Researcher: The target is the PTS lactose/cellobiose transporter subunit IIA: MDEKNYEKAFQLIMNAGNSKSASVMAQEAAKKFDFDQADQHLKDAELEMRKAHQCQIDMIQQEAQGTPVEVNIILVHAQDHLTMAMMAMEQARELIEVYRILHKLMKQGEF
The starting nanobody, numbered sequentially like the target, is: QVQLQESGGGSVQAGGSLRLSCVASGSTSGIYFMDWYRQAPGKQRELVAGISRYGDTVYGDFVKGRFTISRDNAKNTVYLQMDSLKPEDTAVYYCAAFARSSGGGPVTYWGHGTQVTVSS

Co-folded model of the target and the binder:
Amino acid sequence: MDEKNYEKAFQLIMNAGNSKSASVMAQEAAKKFDFDQADQHLKDAELEMRKAHQCQIDMIQQEAQGTPVEVNIILVHAQDHLTMAMMAMEQARELIEVYRILHKLMKQGEF
Amino acid sequence: QVQLQESGGGSVQAGGSLRLSCVASGSTSGIYFMDWYRQAPGKQRELVAGISRYGDTVYGDFVKGRFTISRDNAKNTVYLQMDSLKPEDTAVYYCAAFARSSGGGPVTYWGHGTQVTVSS
Repeated sequence: MDEKNYEKAFQLIMNAGNSKSASVMAQEAAKKFDFDQADQHLKDAELEMRKAHQCQIDMIQQEAQGTPVEVNIILVHAQDHLTMAMMAMEQARELIEVYRILHKLMKQGEF
Repeated sequence: QVQLQESGGGSVQAGGSLRLSCVASGSTSGIYFMDWYRQAPGKQRELVAGISRYGDTVYGDFVKGRFTISRDNAKNTVYLQMDSLKPEDTAVYYCAAFARSSGGGPVTYWGHGTQVTVSS
């Protein structure tokens, strides 16, 4: 694995970590019924996920051009971070919807 | 699985316009972004534009406001409006979807590509 692919893998890990952190912050904001902040944190999570995905695309292009990409512990670790960031963002999106419904019911439930 | 079908490519003269479409089918609920990439002969594939499920857009630096990406969620379709076309925009344009696979991990689906040719 050349030095440029190591740099892309580390960059992927960093952007995926930022995405996951933003997803956690989105859930925390929704828990307080601050949906404007929750939505903003989700947008931030998605932006960081896109950066991580671009790193993956860059590495895949090397393999598609006939240059083998050796699997190593850093590449496996980078893919794990991307997967965890995806799962965190999906969970945050679902939990935010649950909090929206709860908040709406709380406003209506004075009957 | 996600399947992507591009359309709208063709030949135009410099300064002209084209509109590309990409229709996604299959398991589309797991798609995070839909993007357009392009590849000219002898060059690497490069990002042209992308759009998230929340409507946020990105553009490659070479676009300089000439292209607009948009989406129609009801039709699972993403559009690339290309205006002020230049000969250097000549390439095969690919639709891509970044999604979660049925196994839970990240996957990118690619369309077959559509040729855009811009002549002087």

Modeller: All the structures and outcomes here are computed predictions, and none is an experimental measurement.

Researcher: What does valine in place of the binder's Ser52 do? This CDR2 serine hydrogen-bonds to target Glu46.

Modeller: The modelled interface deteriorates, so the starting design stays as the baseline. Valine only grazes target Glu46 and Arg50, and the likely cost is the hydrogen bond its side chain cannot make.

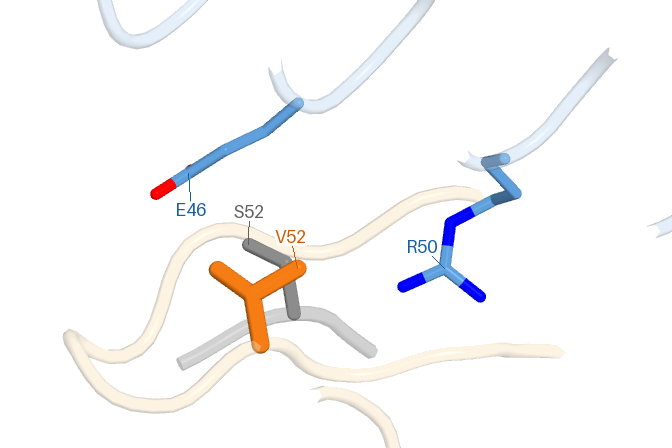
Valine (orange) in place of binder Ser52 (gray), with target Glu46 and Arg50 (blue). The close-ups each come from a single predicted structure, whose polar contacts are dashed; only those that persist from model to model count as bonds in the text.

Researcher: Take tyrosine in place of CDR1 Asp35, with leucines in place of CDR2 Gly50 and Ile51. The aspartate forms a salt bridge with target Arg50, which the other two brush.

Modeller: This mutant is predicted to bind far more weakly and has no reliable placement. Lost charge pairing and added bulk could both contribute.

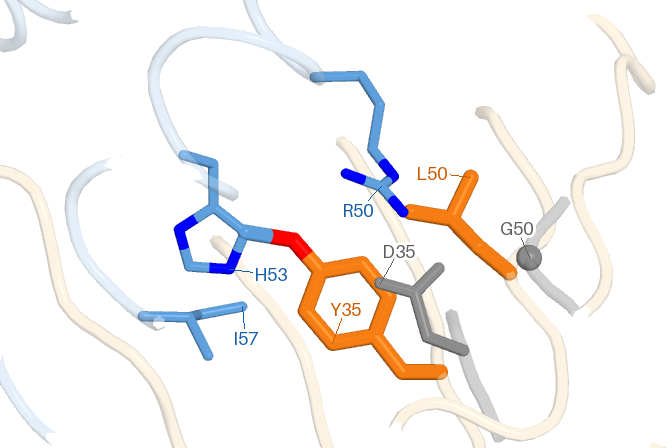
Tyrosine and leucine in place of binder Asp35 and Gly50, with target Arg50, His53 and Ile57.

Researcher: What about leucine in place of CDR1 Tyr32, arginine in place of Ser52 and asparagine in place of CDR3 Pro106? On the target, the tyrosine touches Met86, Met89 and Glu90, hydrogen-bonding to the last, the serine bonds to Glu46, and the proline rests on Leu82, Thr83 and Met86.

Modeller: Predicted binding is about the same, and the baseline stays. Leucine keeps the packing, arginine pairs with target Glu46 but approaches Arg93, and asparagine hydrogen-bonds to target Gln56 and Thr83. Gains and losses may cancel.

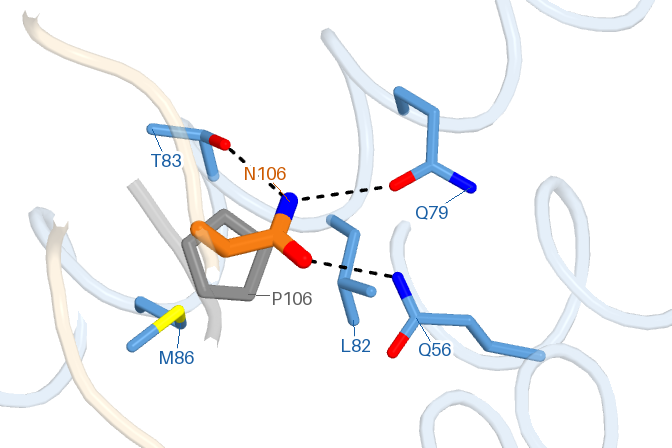
Asparagine in place of binder Pro106, with target Gln56, Leu82, Thr83 and Met86.

Researcher: Suppose CDR2 has proline in place of Gly50, glutamate in place of Ser52 and methionine in place of Tyr54. The glycine skims target Arg50, and the others contact target Glu46.

Modeller: Weaker binding is predicted. The binder shifts, and none of the new residues holds a steady contact. Repulsion from target Glu46 or backbone strain from proline might be responsible.

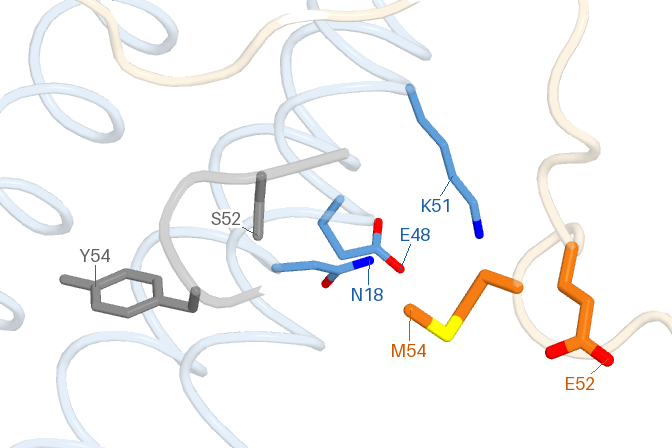
Methionine and glutamate in place of binder Tyr54 and Ser52, with the old binder overlaid on the new pose beside target Asn18, Glu48 and Lys51.

Researcher: And histidine in place of binder Tyr32, with valine in place of Phe98 and leucine in place of Arg100 in CDR3? All three originals touch target Met86. The phenylalanine also meets target Met49 and His53, and the arginine pairs with target Glu90.

Modeller: The modelled interface deteriorates sharply, leaving the pose uncertain. Giving up aromatic packing and a salt bridge together is probably too much.

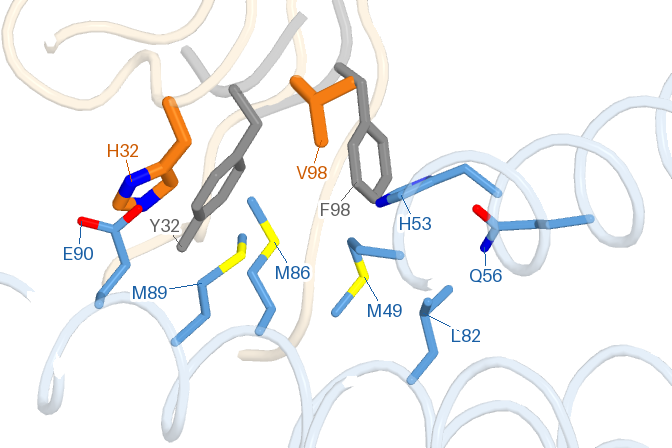
Histidine and valine in place of binder Tyr32 and Phe98, with target Met49, His53, Met86 and Glu90.

Researcher: Consider serine in place of binder Asp35, glutamine in place of Gly50 and histidine in place of CDR3 Thr108. The first two face target Arg50, and the threonine hydrogen-bonds to target His53.

Modeller: Predicted binding is much weaker, with no dependable pose. The aspartate's charge is gone again, though the two larger side chains could also interfere.

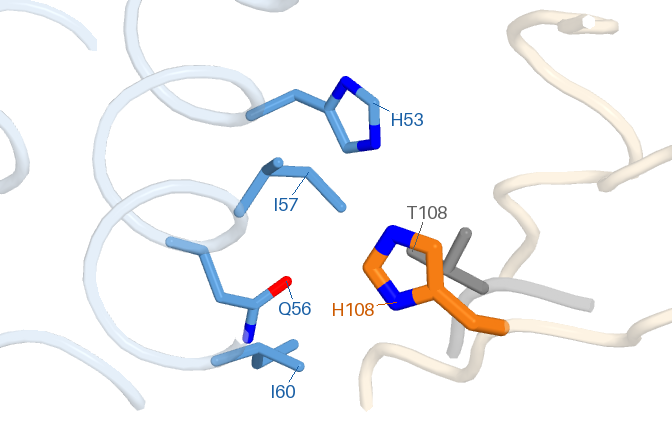
Histidine in place of binder Thr108, with target His53, Gln56 and Ile57.

Researcher: What of glutamine in place of Tyr32 and proline in place of Phe33 in CDR1, plus asparagine in place of CDR3 Ala99? On the target, the tyrosine covers Met86, Met89 and Glu90, the phenylalanine meets Arg50 and His53, and the alanine grazes Met86.

Modeller: The modelled interface deteriorates greatly, and the new contacts cannot be trusted. Losing two rings may strip away packing, and proline may distort the loop.

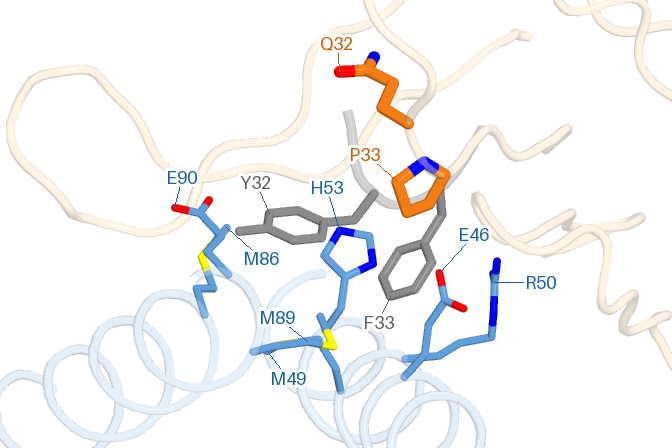
Glutamine and proline in place of binder Tyr32 and Phe33, overlaid on the baseline pose beside target Arg50, His53 and Met86.

Researcher: Take threonine in place of CDR2 Val58, with tryptophan in place of Gly104 and alanine in place of Gly105 in CDR3. The valine lies against target Arg50, and both glycines lightly touch target Thr83.

Modeller: Predicted binding hardly changes, so these edits are not kept. Threonine retains the valine's contact and tryptophan reaches target Met87. Target Glu90 switches its salt bridge from binder Arg100 to Arg53, perhaps an even trade.

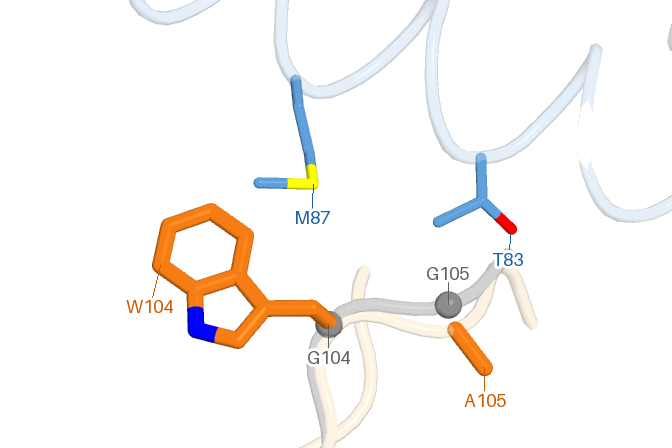
Tryptophan and alanine in place of binder Gly104 and Gly105, with target Thr83 and Met87.

Researcher: How does histidine in place of CDR2 Arg53 fare? That arginine sits near another positive charge, target Arg93.

Modeller: The modelled interface is about as good as before, and the baseline stands. Histidine makes no lasting contact, and packing elsewhere on target His53 and Thr83 is lost, possibly offsetting any relief from repulsion.

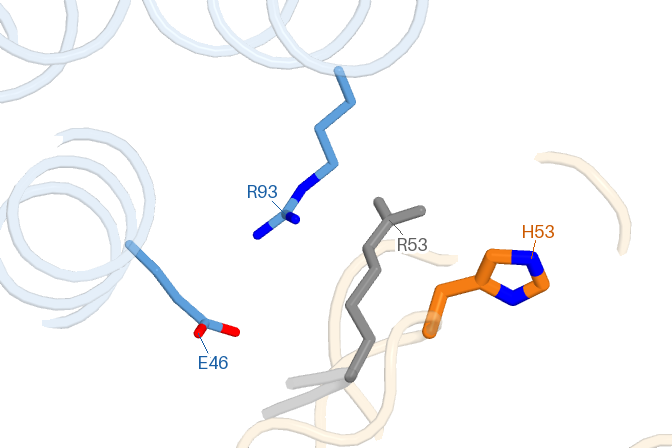
Histidine in place of binder Arg53, with target Glu46 and Arg93.

Researcher: Suppose CDR3 has glutamate in place of Ala99, proline in place of Gly104 and serine in place of Pro106. On the target, the alanine brushes Met86, the glycine skims Thr83, and the original proline rests on both and on Leu82.

Modeller: Far weaker binding is predicted, without a trustworthy pose. Relocating a proline might reshape the loop, but the contacts cannot settle this.

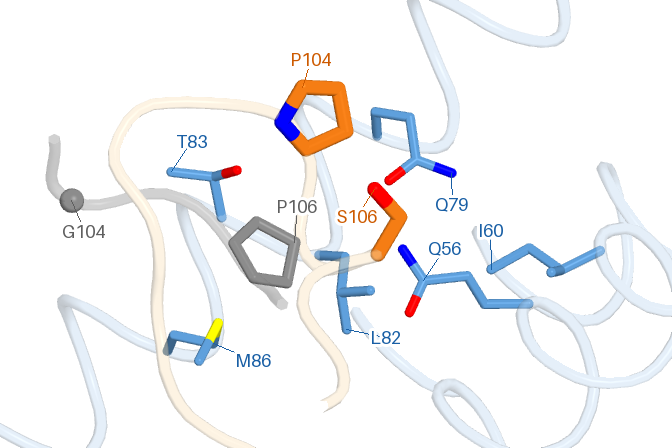
Serine and proline in place of binder Pro106 and Gly104, overlaid on the baseline pose beside target Leu82, Thr83 and Met86.

Researcher: What if the binder has aspartate in place of Arg53, asparagine in place of Arg100 and serine in place of Thr108? On the target, the originals respectively approach Arg93, pair with Glu90 and bond to His53.

Modeller: It is predicted to bind more weakly, and its placement is unclear. Losing the salt bridge to target Glu90 is one possible cause, but no edit is isolated.

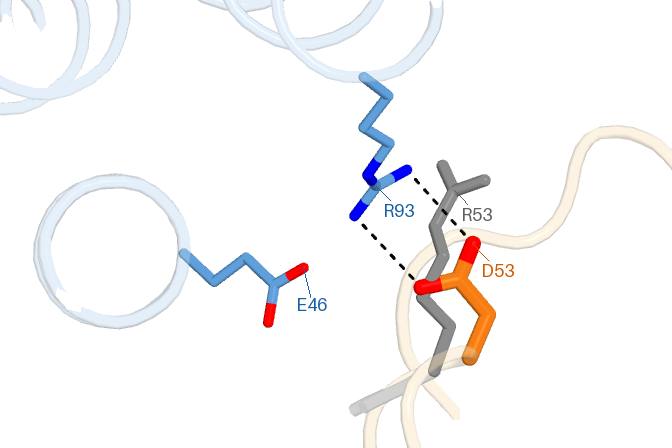
Aspartate in place of binder Arg53, with target Glu46 and Arg93.

Researcher: And tyrosine in place of binder Asp35 alone, where the aspartate pairs with target Arg50?

Modeller: The modelled interface deteriorates. Tyrosine lies against target His53 and hydrogen-bonds to it, which apparently does not repay the lost salt bridge.

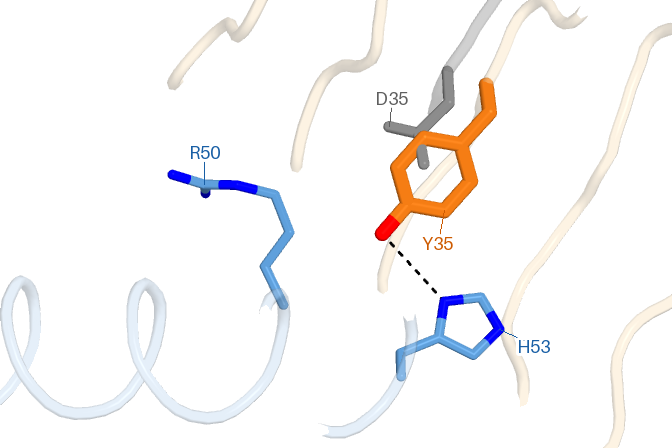
Tyrosine in place of binder Asp35, with target Arg50 and His53.

Researcher: What about phenylalanine in place of binder Tyr32, which covers target Met86, Met89 and Glu90 and hydrogen-bonds to that glutamate?

Modeller: The modelled interface improves, making this mutant the baseline. The ring keeps all three neighbours, and binder Arg100 gains contact with target Met87. The hydroxyl seems dispensable, though the contacts do not clearly explain the gain.

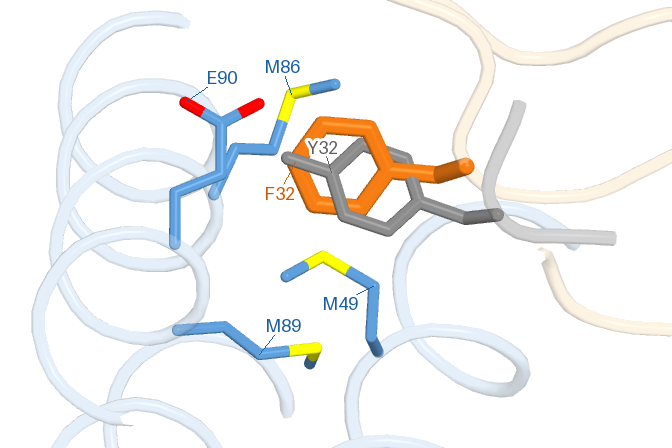
Phenylalanine in place of binder Tyr32, with target Met86, Met89 and Glu90.

Researcher: Consider alanine in place of binder Pro106, which now rests on target Leu82.

Modeller: Predicted binding is essentially unchanged, so proline stays. Alanine keeps that contact, and its backbone hydrogen-bonds to target Gln79 and Thr83, perhaps compensating for lost rigidity.

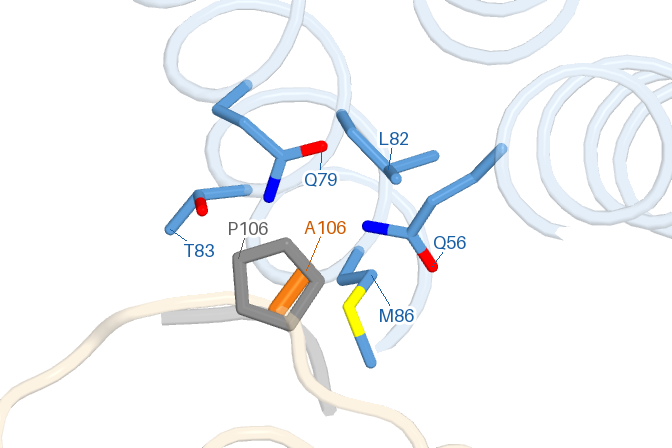
Alanine in place of binder Pro106, with target Gln79, Leu82 and Thr83.

Researcher: Suppose the binder has tryptophan in place of Phe33, glutamate in place of Arg53 and isoleucine in place of Phe98. On the target, the first ring now touches Met49 and Arg50, the arginine pairs with Glu90, and the second ring spans Met49, His53, Leu82 and Met86.

Modeller: The modelled interface deteriorates severely. Tryptophan meets target Leu47 and Arg50, and glutamate pairs with target Arg93 but approaches Glu46. Isoleucine retains only target His53. Lost packing and charge repulsion may both matter.

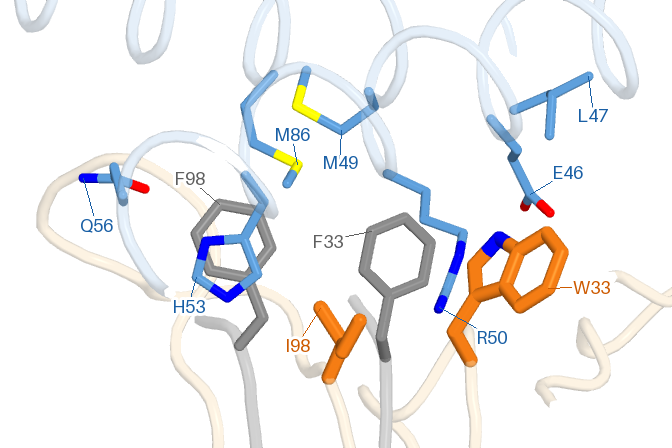
Tryptophan and isoleucine in place of binder Phe33 and Phe98, with target Leu47, Met49, Arg50 and His53.

Researcher: Take asparagine in place of CDR2 Asp56, tyrosine in place of Val58 and alanine in place of Pro106. On the target, the aspartate touches Lys43 near the like-charged Glu46, the valine meets Arg50, and the proline meets Leu82.

Modeller: This mutant is predicted to bind more tightly and becomes the baseline. Asparagine hydrogen-bonds to target Glu46, tyrosine lies against target Arg50, and the alanine backbone bonds to target Gln56. Turning repulsion into a hydrogen bond plausibly helps, but the credit cannot be divided.

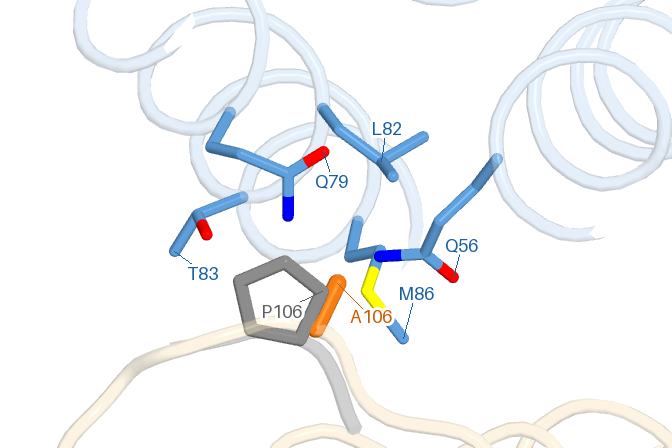
Alanine in place of binder Pro106, with target Gln56 and Leu82.

Researcher: What of asparagine in place of binder Phe32, leucine in place of CDR1 Met34 and serine in place of Arg53? The ring covers target Met86, Met89 and Glu90, the methionine has no lasting target contact, and the arginine pairs with target Glu90.

Modeller: Tighter binding is predicted, and all three edits join the baseline. Asparagine keeps the packing and hydrogen-bonds to target Glu90 and Arg93. Serine also bonds to that arginine, while leucine makes no steady contact. Neutral polar groups may suit this patch of mixed charges, though no edit is isolated.

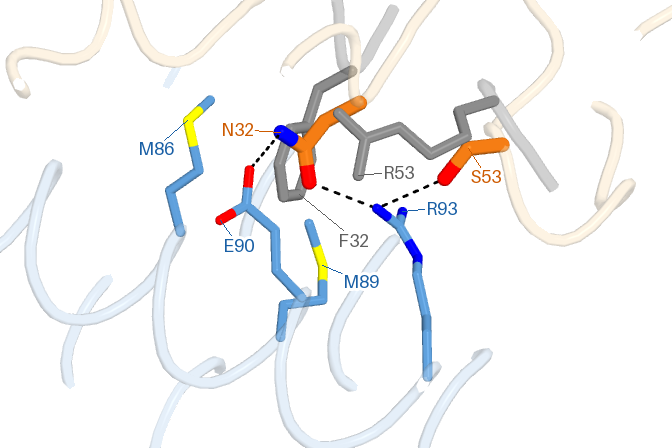
Asparagine and serine in place of binder Phe32 and Arg53, with target Met86, Met89, Glu90 and Arg93.

Researcher: How does leucine in place of binder Asp35 fare? The aspartate still pairs with target Arg50.

Modeller: Predicted binding is much weaker, and the pose becomes unreliable. Leucine has a similar shape but no charge, which suggests that the salt bridge matters.

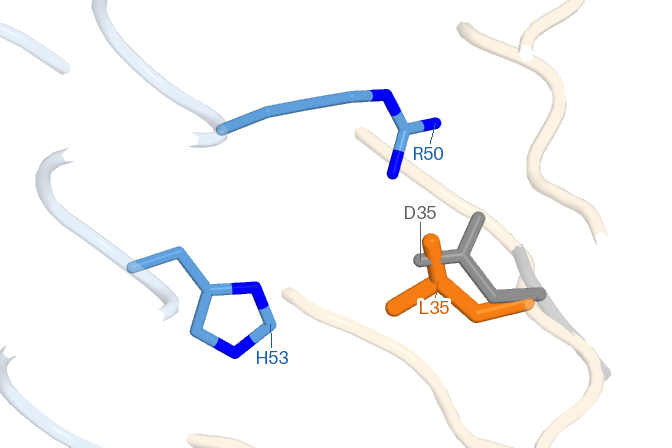
Leucine in place of binder Asp35, overlaid on the baseline pose beside target Arg50 and His53.

Researcher: And leucine in place of binder Phe33, arginine in place of Tyr54 and valine in place of Tyr58? On the target, the phenylalanine touches Glu46, Met49, Arg50 and Met89. The first tyrosine bonds to target Asp39 and meets Leu42 and Arg93, and the second covers target Leu47 and Arg50.

Modeller: The modelled interface deteriorates greatly. Leucine retains only target Met49 and Arg50, and valine only Arg50. The new arginine pairs with target Asp39 but approaches target Arg100. Reduced packing and repulsion probably outweigh that salt bridge.

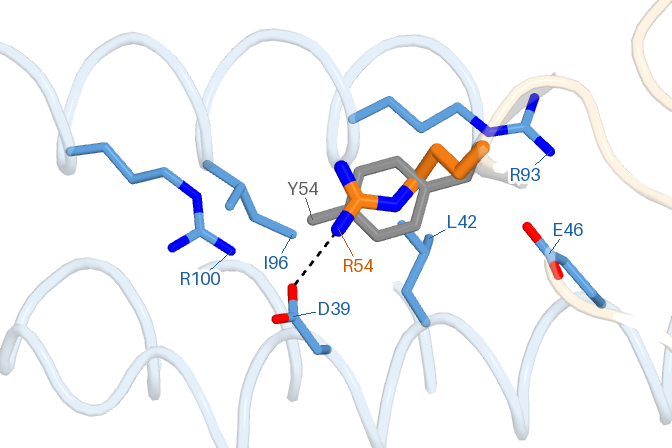
Arginine in place of binder Tyr54, with target Asp39, Leu42, Arg93 and Arg100.

Researcher: Which design is best overall?

Modeller: The baseline carrying Asn32, Leu34, Ser53, Asn56, Tyr58 and Ala106 has a confidently modelled interface and is predicted to bind far more tightly than the start: QVQLQESGGGSVQAGGSLRLSCVASGSTSGINFLDWYRQAPGKQRELVAGISSYGNTYYGDFVKGRFTISRDNAKNTVYLQMDSLKPEDTAVYYCAAFARSSGGGAVTYWGHGTQVTVSS

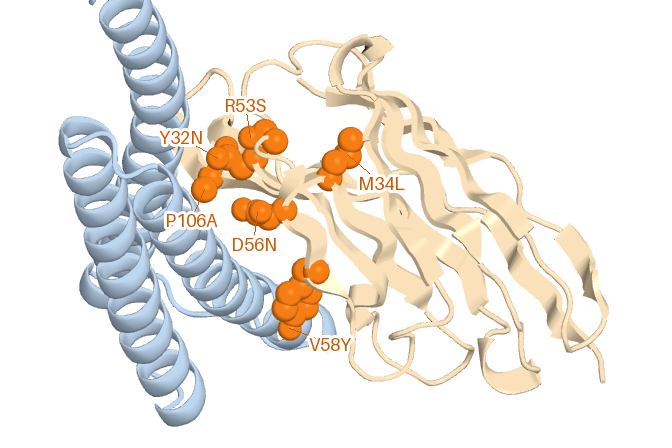
The final complex, with the target pale blue, the binder pale orange and side chains that differ from the start as orange spheres.

Researcher: What does this target want from a binder?

Modeller: The predictions favor an acid at binder position 35 facing target Arg50, and a hydrogen-bond donor at binder position 52 facing target Glu46. Single edits support both.

Combined edits suggest keeping aromatic rings at binder positions 33, 54, 58 and 98, against the target's helices around Leu42, Leu47, Met49 and Met86. Neutral polar side chains at binder positions 32, 53 and 56 appear to suit target Glu90, Arg93 and Glu46. Binder Arg100 pairs with target Glu90, binder Thr108 bonds to target His53, and position 106 accepts proline or alanine.

The predictions disfavor hydrophobic replacements for binder Asp35 or Ser52, shrinking several rings together, and, less certainly, new prolines in the loops.